The surface that this nanobody covers is a patch of strands and loops on a Tse2 ADP-ribosyltransferase toxin domain-containing protein from Cyanophyceae. A loop bearing leucine, phenylalanine and proline offers nonpolar surface, together with a nearby tryptophan, while glutamates, a lysine and exposed backbone offer polar partners.

Target sequence: MIKTPVDLYRRGNATSPRMDHVRPNKDIAIYENNGQIWVKETLVDGQTPGGISTFSVQGIGNNWWKLDRGISIPSELELINDRGNHWLWKPLFPMSIETYQQALRVIGEFFYRVS

Starting nanobody: QVQLQESGGGLVQPGGSLRLSCAASGFTVSDAPMYWVRQAPEKGLEWVSVILDGTGKEYYADSVKGRFTVSRDNAKNTLYLQMNSLKPEDAAQYYCAKRNGWYSSIEDLVRGQGTQVTVSS

Predicted starting complex, target first:
Amino acid sequence: MIKTPVDLYRRGNATSPRMDHVRPNKDIAIYENNGQIWVKETLVDGQTPGGISTFSVQGIGNNWWKLDRGISIPSELELINDRGNHWLWKPLFPMSIETYQQALRVIGEFFYRVS
Amino acid sequence: QVQLQESGGGLVQPGGSLRLSCAASGFTVSDAPMYWVRQAPEKGLEWVSVILDGTGKEYYADSVKGRFTVSRDNAKNTLYLQMNSLKPEDAAQYYCAKRNGWYSSIEDLVRGQGTQVTVSS
């Protein structure tokens, strides 16, 4: 069982870390498959890994949410440290945006607000 | 060295069934997510299914959900794809595959030579 290796932070709103707020073609490339929206594994360039961002340091301002290290990573997702303090929650395979959002909501429930 | 060898393809009538096999060496199939992908003539590579390491949870492309089943036999280090209710649009070269490194697209997966599935009209 793969677990988060460091504490992670994400700026959300007053009630949510907004892990499931996936911006099409901004956070991750999308495409239509059989009338449904699906996510790729990259940004629109086809090369850069896509996904939802978290950081291993808390930033300035309000509405920061913390995920403690040692939390099980949903098996549909991969967590990578792609640069510096940036940790990306990417899909392990092509999936509907709903499947991706649901996996993100699962891990999102383990975040708690710290500012 | 990682090697994958697909087999079990052939000619089948619409509505028929085939079972594809993928013999793996150089790694243990239960230790990594294992994929099936396919390529039809004049089309790009299409993801078909994955079986995840650990739990063995299975996911399928919408076009095959309910008709195809991925499985593995750890004792034989072999991946399977059971294909039922085959349609002409399923005709393709089928590959088993695994991740190797950072890249996230299906084109970056390590795959074998493939096995041809033909569905007669």

All structures and outcomes described here come from computational prediction, and none has been measured. Residues are numbered sequentially along each chain, without an antibody numbering scheme.

At the start, the binder's CDR2 lies against target S75, E76 and F93, its framework meets W38, F93 and P94, CDR1 reaches L92, and CDR3 touches E41, I80, K90, L92 and P94. Each trial makes one mutation in the parent sequence, meaning the best design so far, and is compared with it.

## Trial 1: Y103G

Y103, in the binder's CDR3, has no steady contact with the target. With glycine in its place, the design is superior by the score and becomes the parent sequence. The backbone of G103 hydrogen-bonds to target E78, and neighbouring S104 gains a backbone hydrogen bond to target K90. Glycine probably lets the loop settle where its main chain can reach these strand residues.

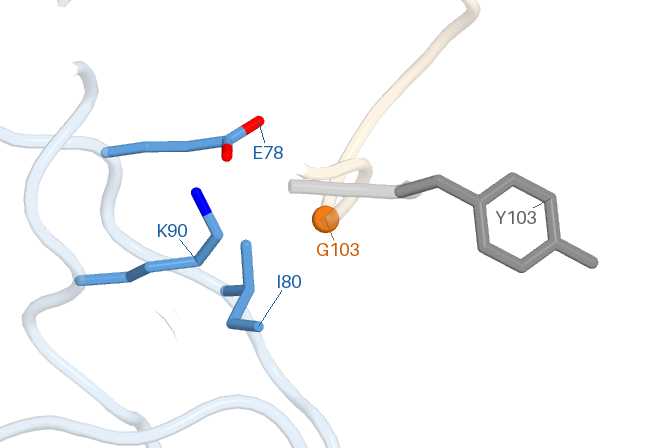
Y103G near target E78, I80 and K90, with the old binder laid onto the new pose, the old residue in gray, the new in orange and the target's in blue. Here and below, any dashes link polar atoms that lie close in one sampled model; the text counts only contacts that most of the models share.

## Trial 2: R99K

R99 of CDR3 forms a salt bridge with target E41, rests against L92 and hydrogen-bonds to its backbone, all close to the like charge of target K90. The lysine variant is far inferior by the score, so arginine stays. No reliable binding pose is predicted. Positive charge alone appears insufficient, perhaps because lysine lacks arginine's reach and its flat array of hydrogen-bond donors.

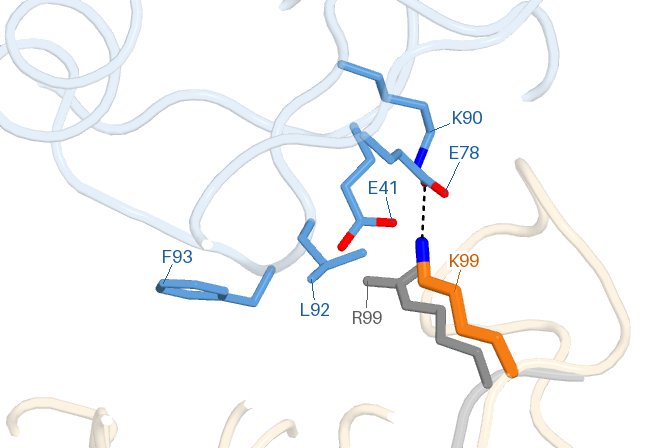
R99K with target E41, E78, K90, L92 and F93.

## Trial 3: V29I

V29 in CDR1 makes no lasting contact with the target, and isoleucine enlarges it by one carbon. The two designs are about level by the score, and valine is retained. I29 also stays clear of the target, which probably explains the indifference.

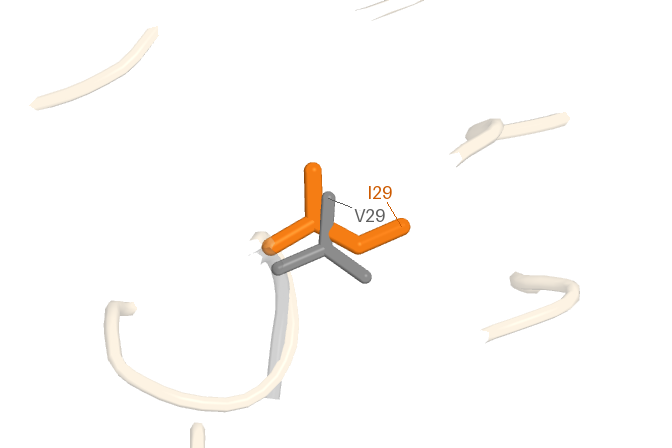
V29I, with no target residue near enough to be drawn.

## Trial 4: S104N

S104 of CDR3, whose backbone hydrogen-bonds to target K90, becomes asparagine. By the score the variant is far inferior, and it is set aside. The prediction no longer places the binder with confidence. A backbone contact can still depend on the side chain, and a larger one may keep the loop from seating.

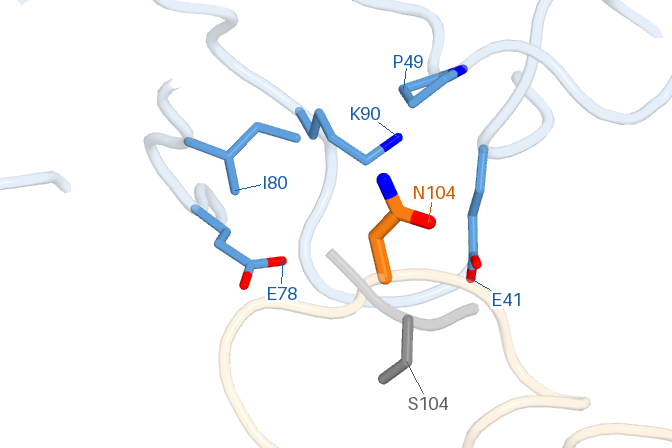
S104N among target E41, P49, E78, I80 and K90.

## Trial 5: G54E

Glutamate replaces G54, a CDR2 residue without a steady partner on the target. The result is superior by the score, and the mutation is carried forward. E54 hydrogen-bonds to the backbone of target M1, and framework W47 regains contact with target W38. The likely benefit is a polar side chain long enough to reach the target's N-terminal loop.

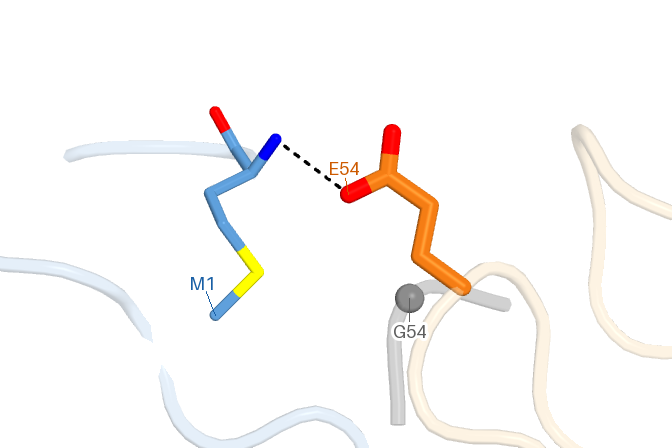
G54E beside target M1.

## Trial 6: E54R

This mutation reverses the charge of binder E54, which bonds to the backbone of target M1. The variant is neither clearly superior nor inferior by the score, so E54 remains. R54 lies against target I2 and S75 and hydrogen-bonds to the backbone of I73. Since opposite charges fare alike, reaching target backbone seems to matter more here than the sign of the charge.

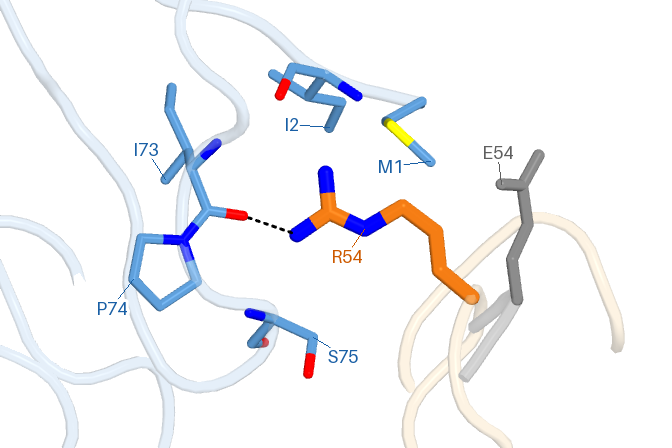
E54R with target M1, I2, I73, P74 and S75.

## Trial 7: Y59F

Y59 in CDR2 hydrogen-bonds to target E76 and sits against E76, F93 and T99. Phenylalanine removes only its hydroxyl. The design is far inferior by the score, and the parent sequence stands. The ring still meets E76 and F93, but the hydrogen bond is gone, binder W47 parts from target W38, and binder L52 parts from E76. The hydroxyl plausibly helps position this whole side of the interface.

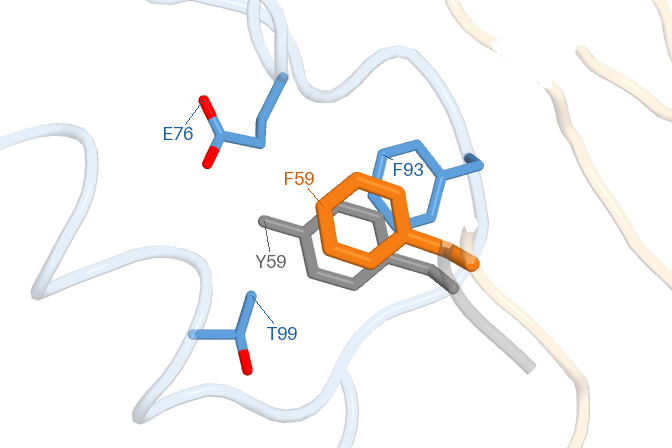
Y59F with target E76, F93 and T99.

## Trial 8: W102R

W102 of CDR3, which leans on target I80, is exchanged for arginine. Superior by the score, this variant becomes the parent sequence. R102 trades the nonpolar contact for a hydrogen bond to the backbone of target L79. A long, flexible donor seems to suit this strand better than an aromatic ring, and nearby acidic residues such as target E78 may favor its charge.

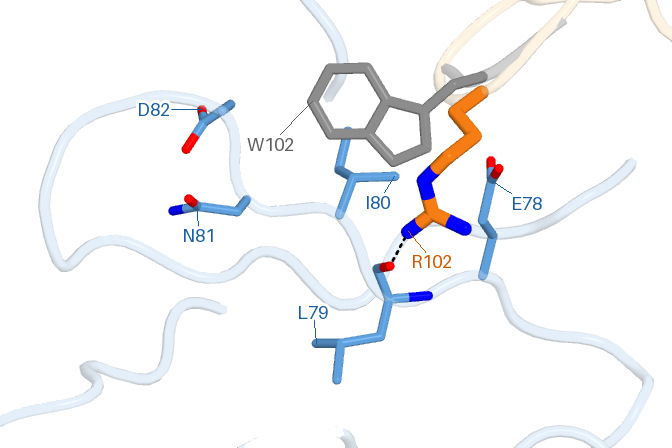
W102R alongside the target stretch from E78 to D82.

## Trial 9: R102D

Aspartate takes the place of binder R102, the partner of the target's L79 backbone. This design is inferior by the score, by a wide margin, and arginine is kept. D102 finds no steady contact, and binder S105 and I106 both lose their hold on target E41. Aspartate is short and cannot donate the same hydrogen bond, and repulsion from target E78 may also shift the loop.

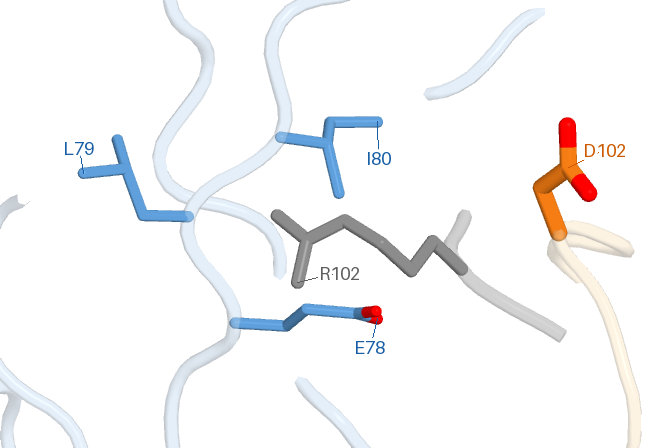
R102D near target E78, L79 and I80.

## Trial 10: Y59L

Binder Y59, hydrogen-bonded to target E76 and resting on E76 and F93, is changed to leucine. The variant proves far inferior by the score and is dropped. It yields no dependable pose. Leucine remains hydrophobic, but it probably cannot stand in for either the hydroxyl at E76 or the flat ring against F93.

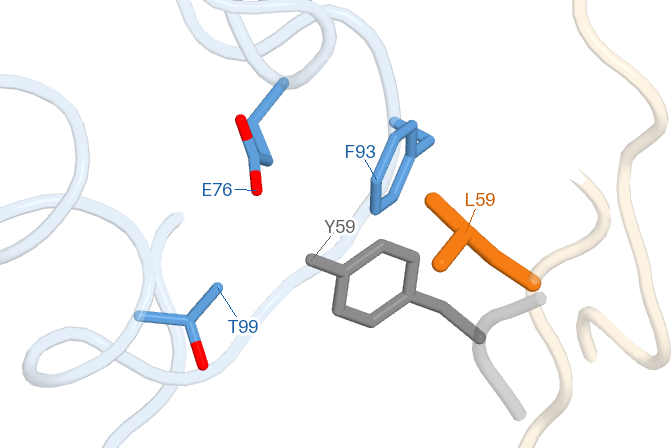
Y59L with target E76, F93 and T99.

## Trial 11: Y59R

Arginine now replaces the same CDR2 tyrosine, putting a positive charge where Y59 meets target E76 and F93. By the score the result is far inferior, leaving tyrosine in place. The binder's placement is uncertain, so no salt bridge can be claimed. Together with the phenylalanine and leucine variants, this suggests a need for a hydrogen-bond donor held on a rigid ring.

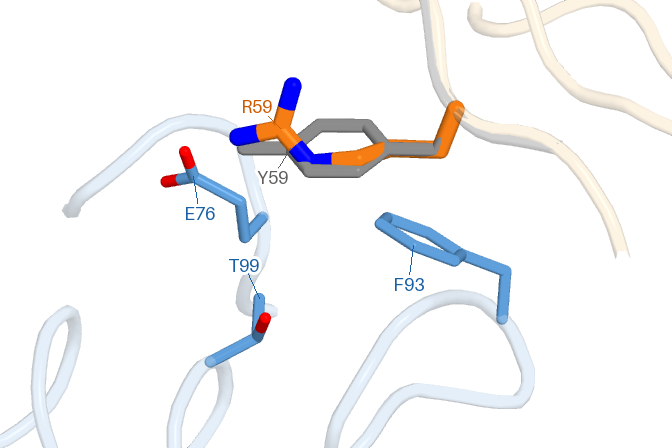
Y59R, with the variant laid onto the earlier design's pose beside target E76, F93 and T99.

## Trial 12: R102G

Glycine removes the side chain of binder R102, which bonds to the backbone of target L79. The parent sequence is far superior by the score and is retained. G102 has no steady contact. Binder S104 gains contact with target P49 and K90, but the R99 salt bridge to target E41 is lost, as are the contacts of binder L52 with target F93 and binder T55 with target S75. Without a side chain that reaches the strand, the binder seems to shift as a whole.

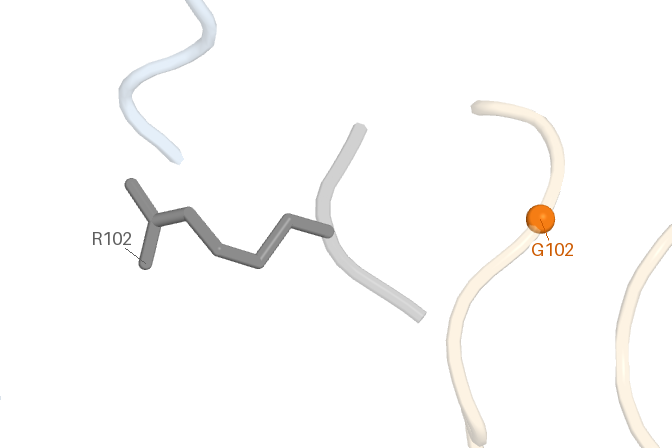
R102G, with the old binder laid onto the new pose and no target residue near enough to be drawn.

## Trial 13: Y35V

Y35 in CDR1 hydrogen-bonds to the backbone of target L92. Valine at this position gives a design that is far inferior by the score, and it is not kept. No convincing arrangement of the complex emerges. The likely reason is that valine has neither the length nor the polar tip to reach that backbone.

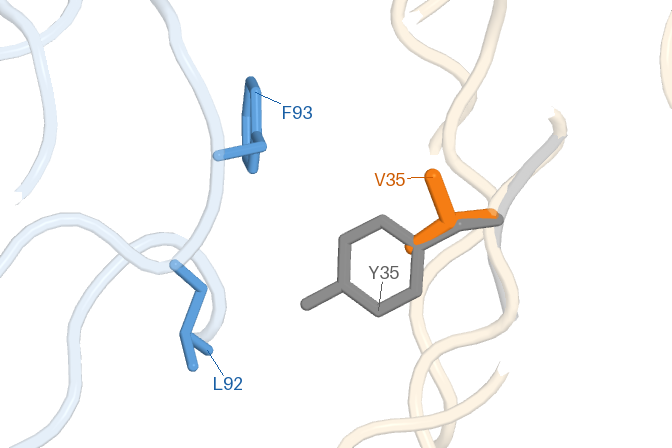
Y35V, with the variant laid onto the earlier design's pose near target L92 and F93.

## Trial 14: R99Y

Tyrosine is substituted for binder R99, which pairs with target E41 and lies on L92, near K90. The variant is far inferior by the score, so the parent sequence is unchanged. Its pose cannot be predicted with confidence. Tyrosine removes the like charge beside K90 but also forfeits the salt bridge. Taken with the lysine variant, this suggests that the site needs arginine's shape and charge together.

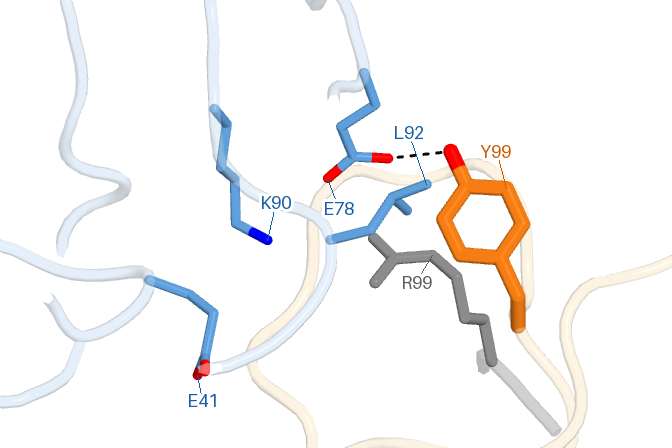
R99Y with target E41, E78, K90 and L92.

## Trial 15: S104K

Binder S104, joined through its backbone to target K90, becomes lysine. Far inferior by the score, the variant is discarded. K104 only grazes target E41, T42 and Q47, while binder R99, R102 and G103 lose their respective contacts with target L92, L79 and E78. Repulsion from K90 may contribute, but neutral asparagine also fares poorly, making size the likelier common cause.

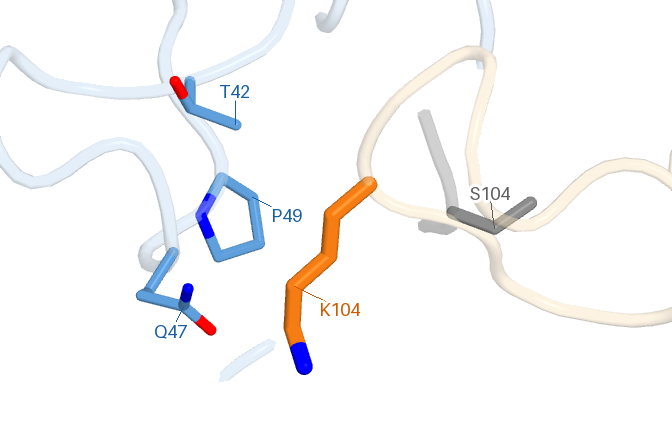
S104K near target T42, Q47 and P49.

## Trial 16: Y35I

Isoleucine replaces Y35, the CDR1 residue bonded to the backbone of target L92. The outcome is far inferior by the score, and tyrosine stays. As with valine, no trustworthy pose is found. A little more hydrophobic bulk apparently cannot replace a ring that carries a hydroxyl out to the target.

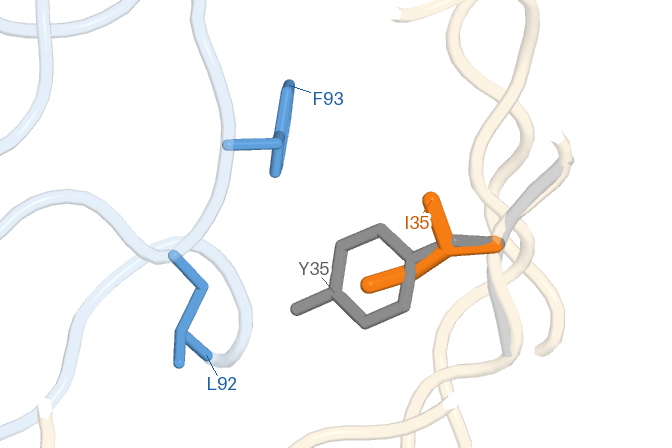
Y35I, with the variant laid onto the earlier design's pose near target L92 and F93.

## Trial 17: V50A

V50 of CDR2 touches target F93, and alanine shortens it by two methyl groups. By the score this design is far inferior, so valine is retained. A50 still touches F93, and the contacts alone do not explain the result. Looser packing around the ring, or poorer support for neighbouring binder residues, is a possible cause.

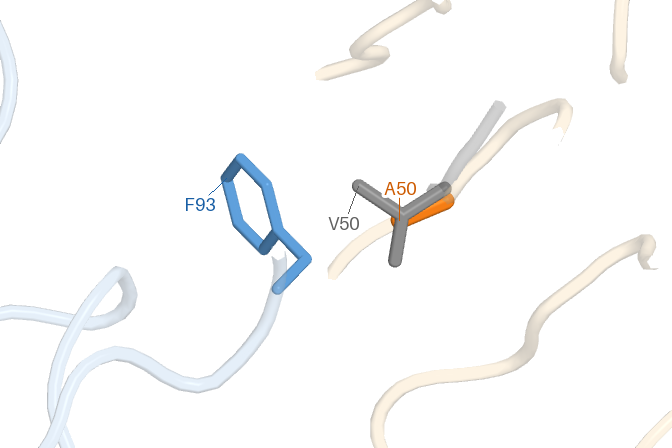
V50A beside target F93.

## The resulting design

The best design of the series carries G54E/W102R/Y103G. It is far superior to the starting nanobody by the score, and its interface is predicted with confidence.

Final sequence: QVQLQESGGGLVQPGGSLRLSCAASGFTVSDAPMYWVRQAPEKGLEWVSVILDETGKEYYADSVKGRFTVSRDNAKNTLYLQMNSLKPEDAAQYYCAKRNGRGSSIEDLVRGQGTQVTVSS

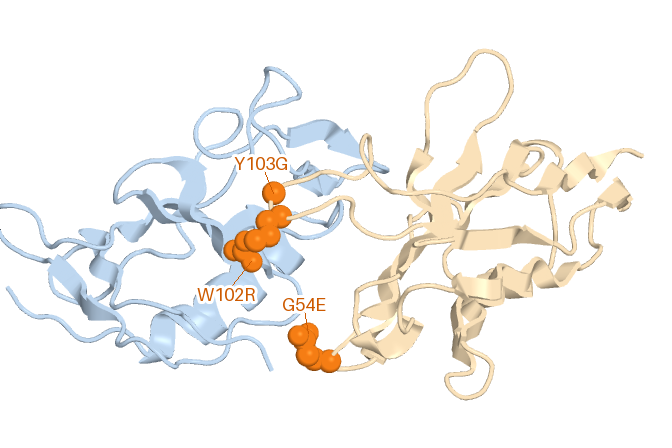
The whole final complex, with the target in pale blue, the binder in pale orange and the side chains that differ from the start as orange spheres.

The predictions favor a binder that surrounds the target's L92, F93 and P94 loop with nonpolar surface and fixes that packing with well-placed polar groups. Binder W47, V50, L52 and Y59 gather around F93, with valine preferred to alanine at 50. Tyrosine is favored at 35, to reach the L92 backbone, and at 59, to engage target E76 and F93 together. At 99 the preference is for arginine, which links target E41 and L92. Binder W47, L52 and K57, the last in a salt bridge with E76, belong to the modelled interface, but their alternatives are untested.

Along the target's strands, the predictions favor arginine at binder position 102 to reach the L79 backbone, followed by small residues, G103 and S104, whose main chain bonds to target E78 and K90. At binder position 54, a long polar side chain of either charge serves. The changes to avoid, for predicted binding, are glycine or a short acidic residue at 102, added bulk at 104, a smaller side chain at 50, and replacements at 35, 59 or 99 that preserve only part of the original chemistry, even ones as conservative as Y59F and R99K.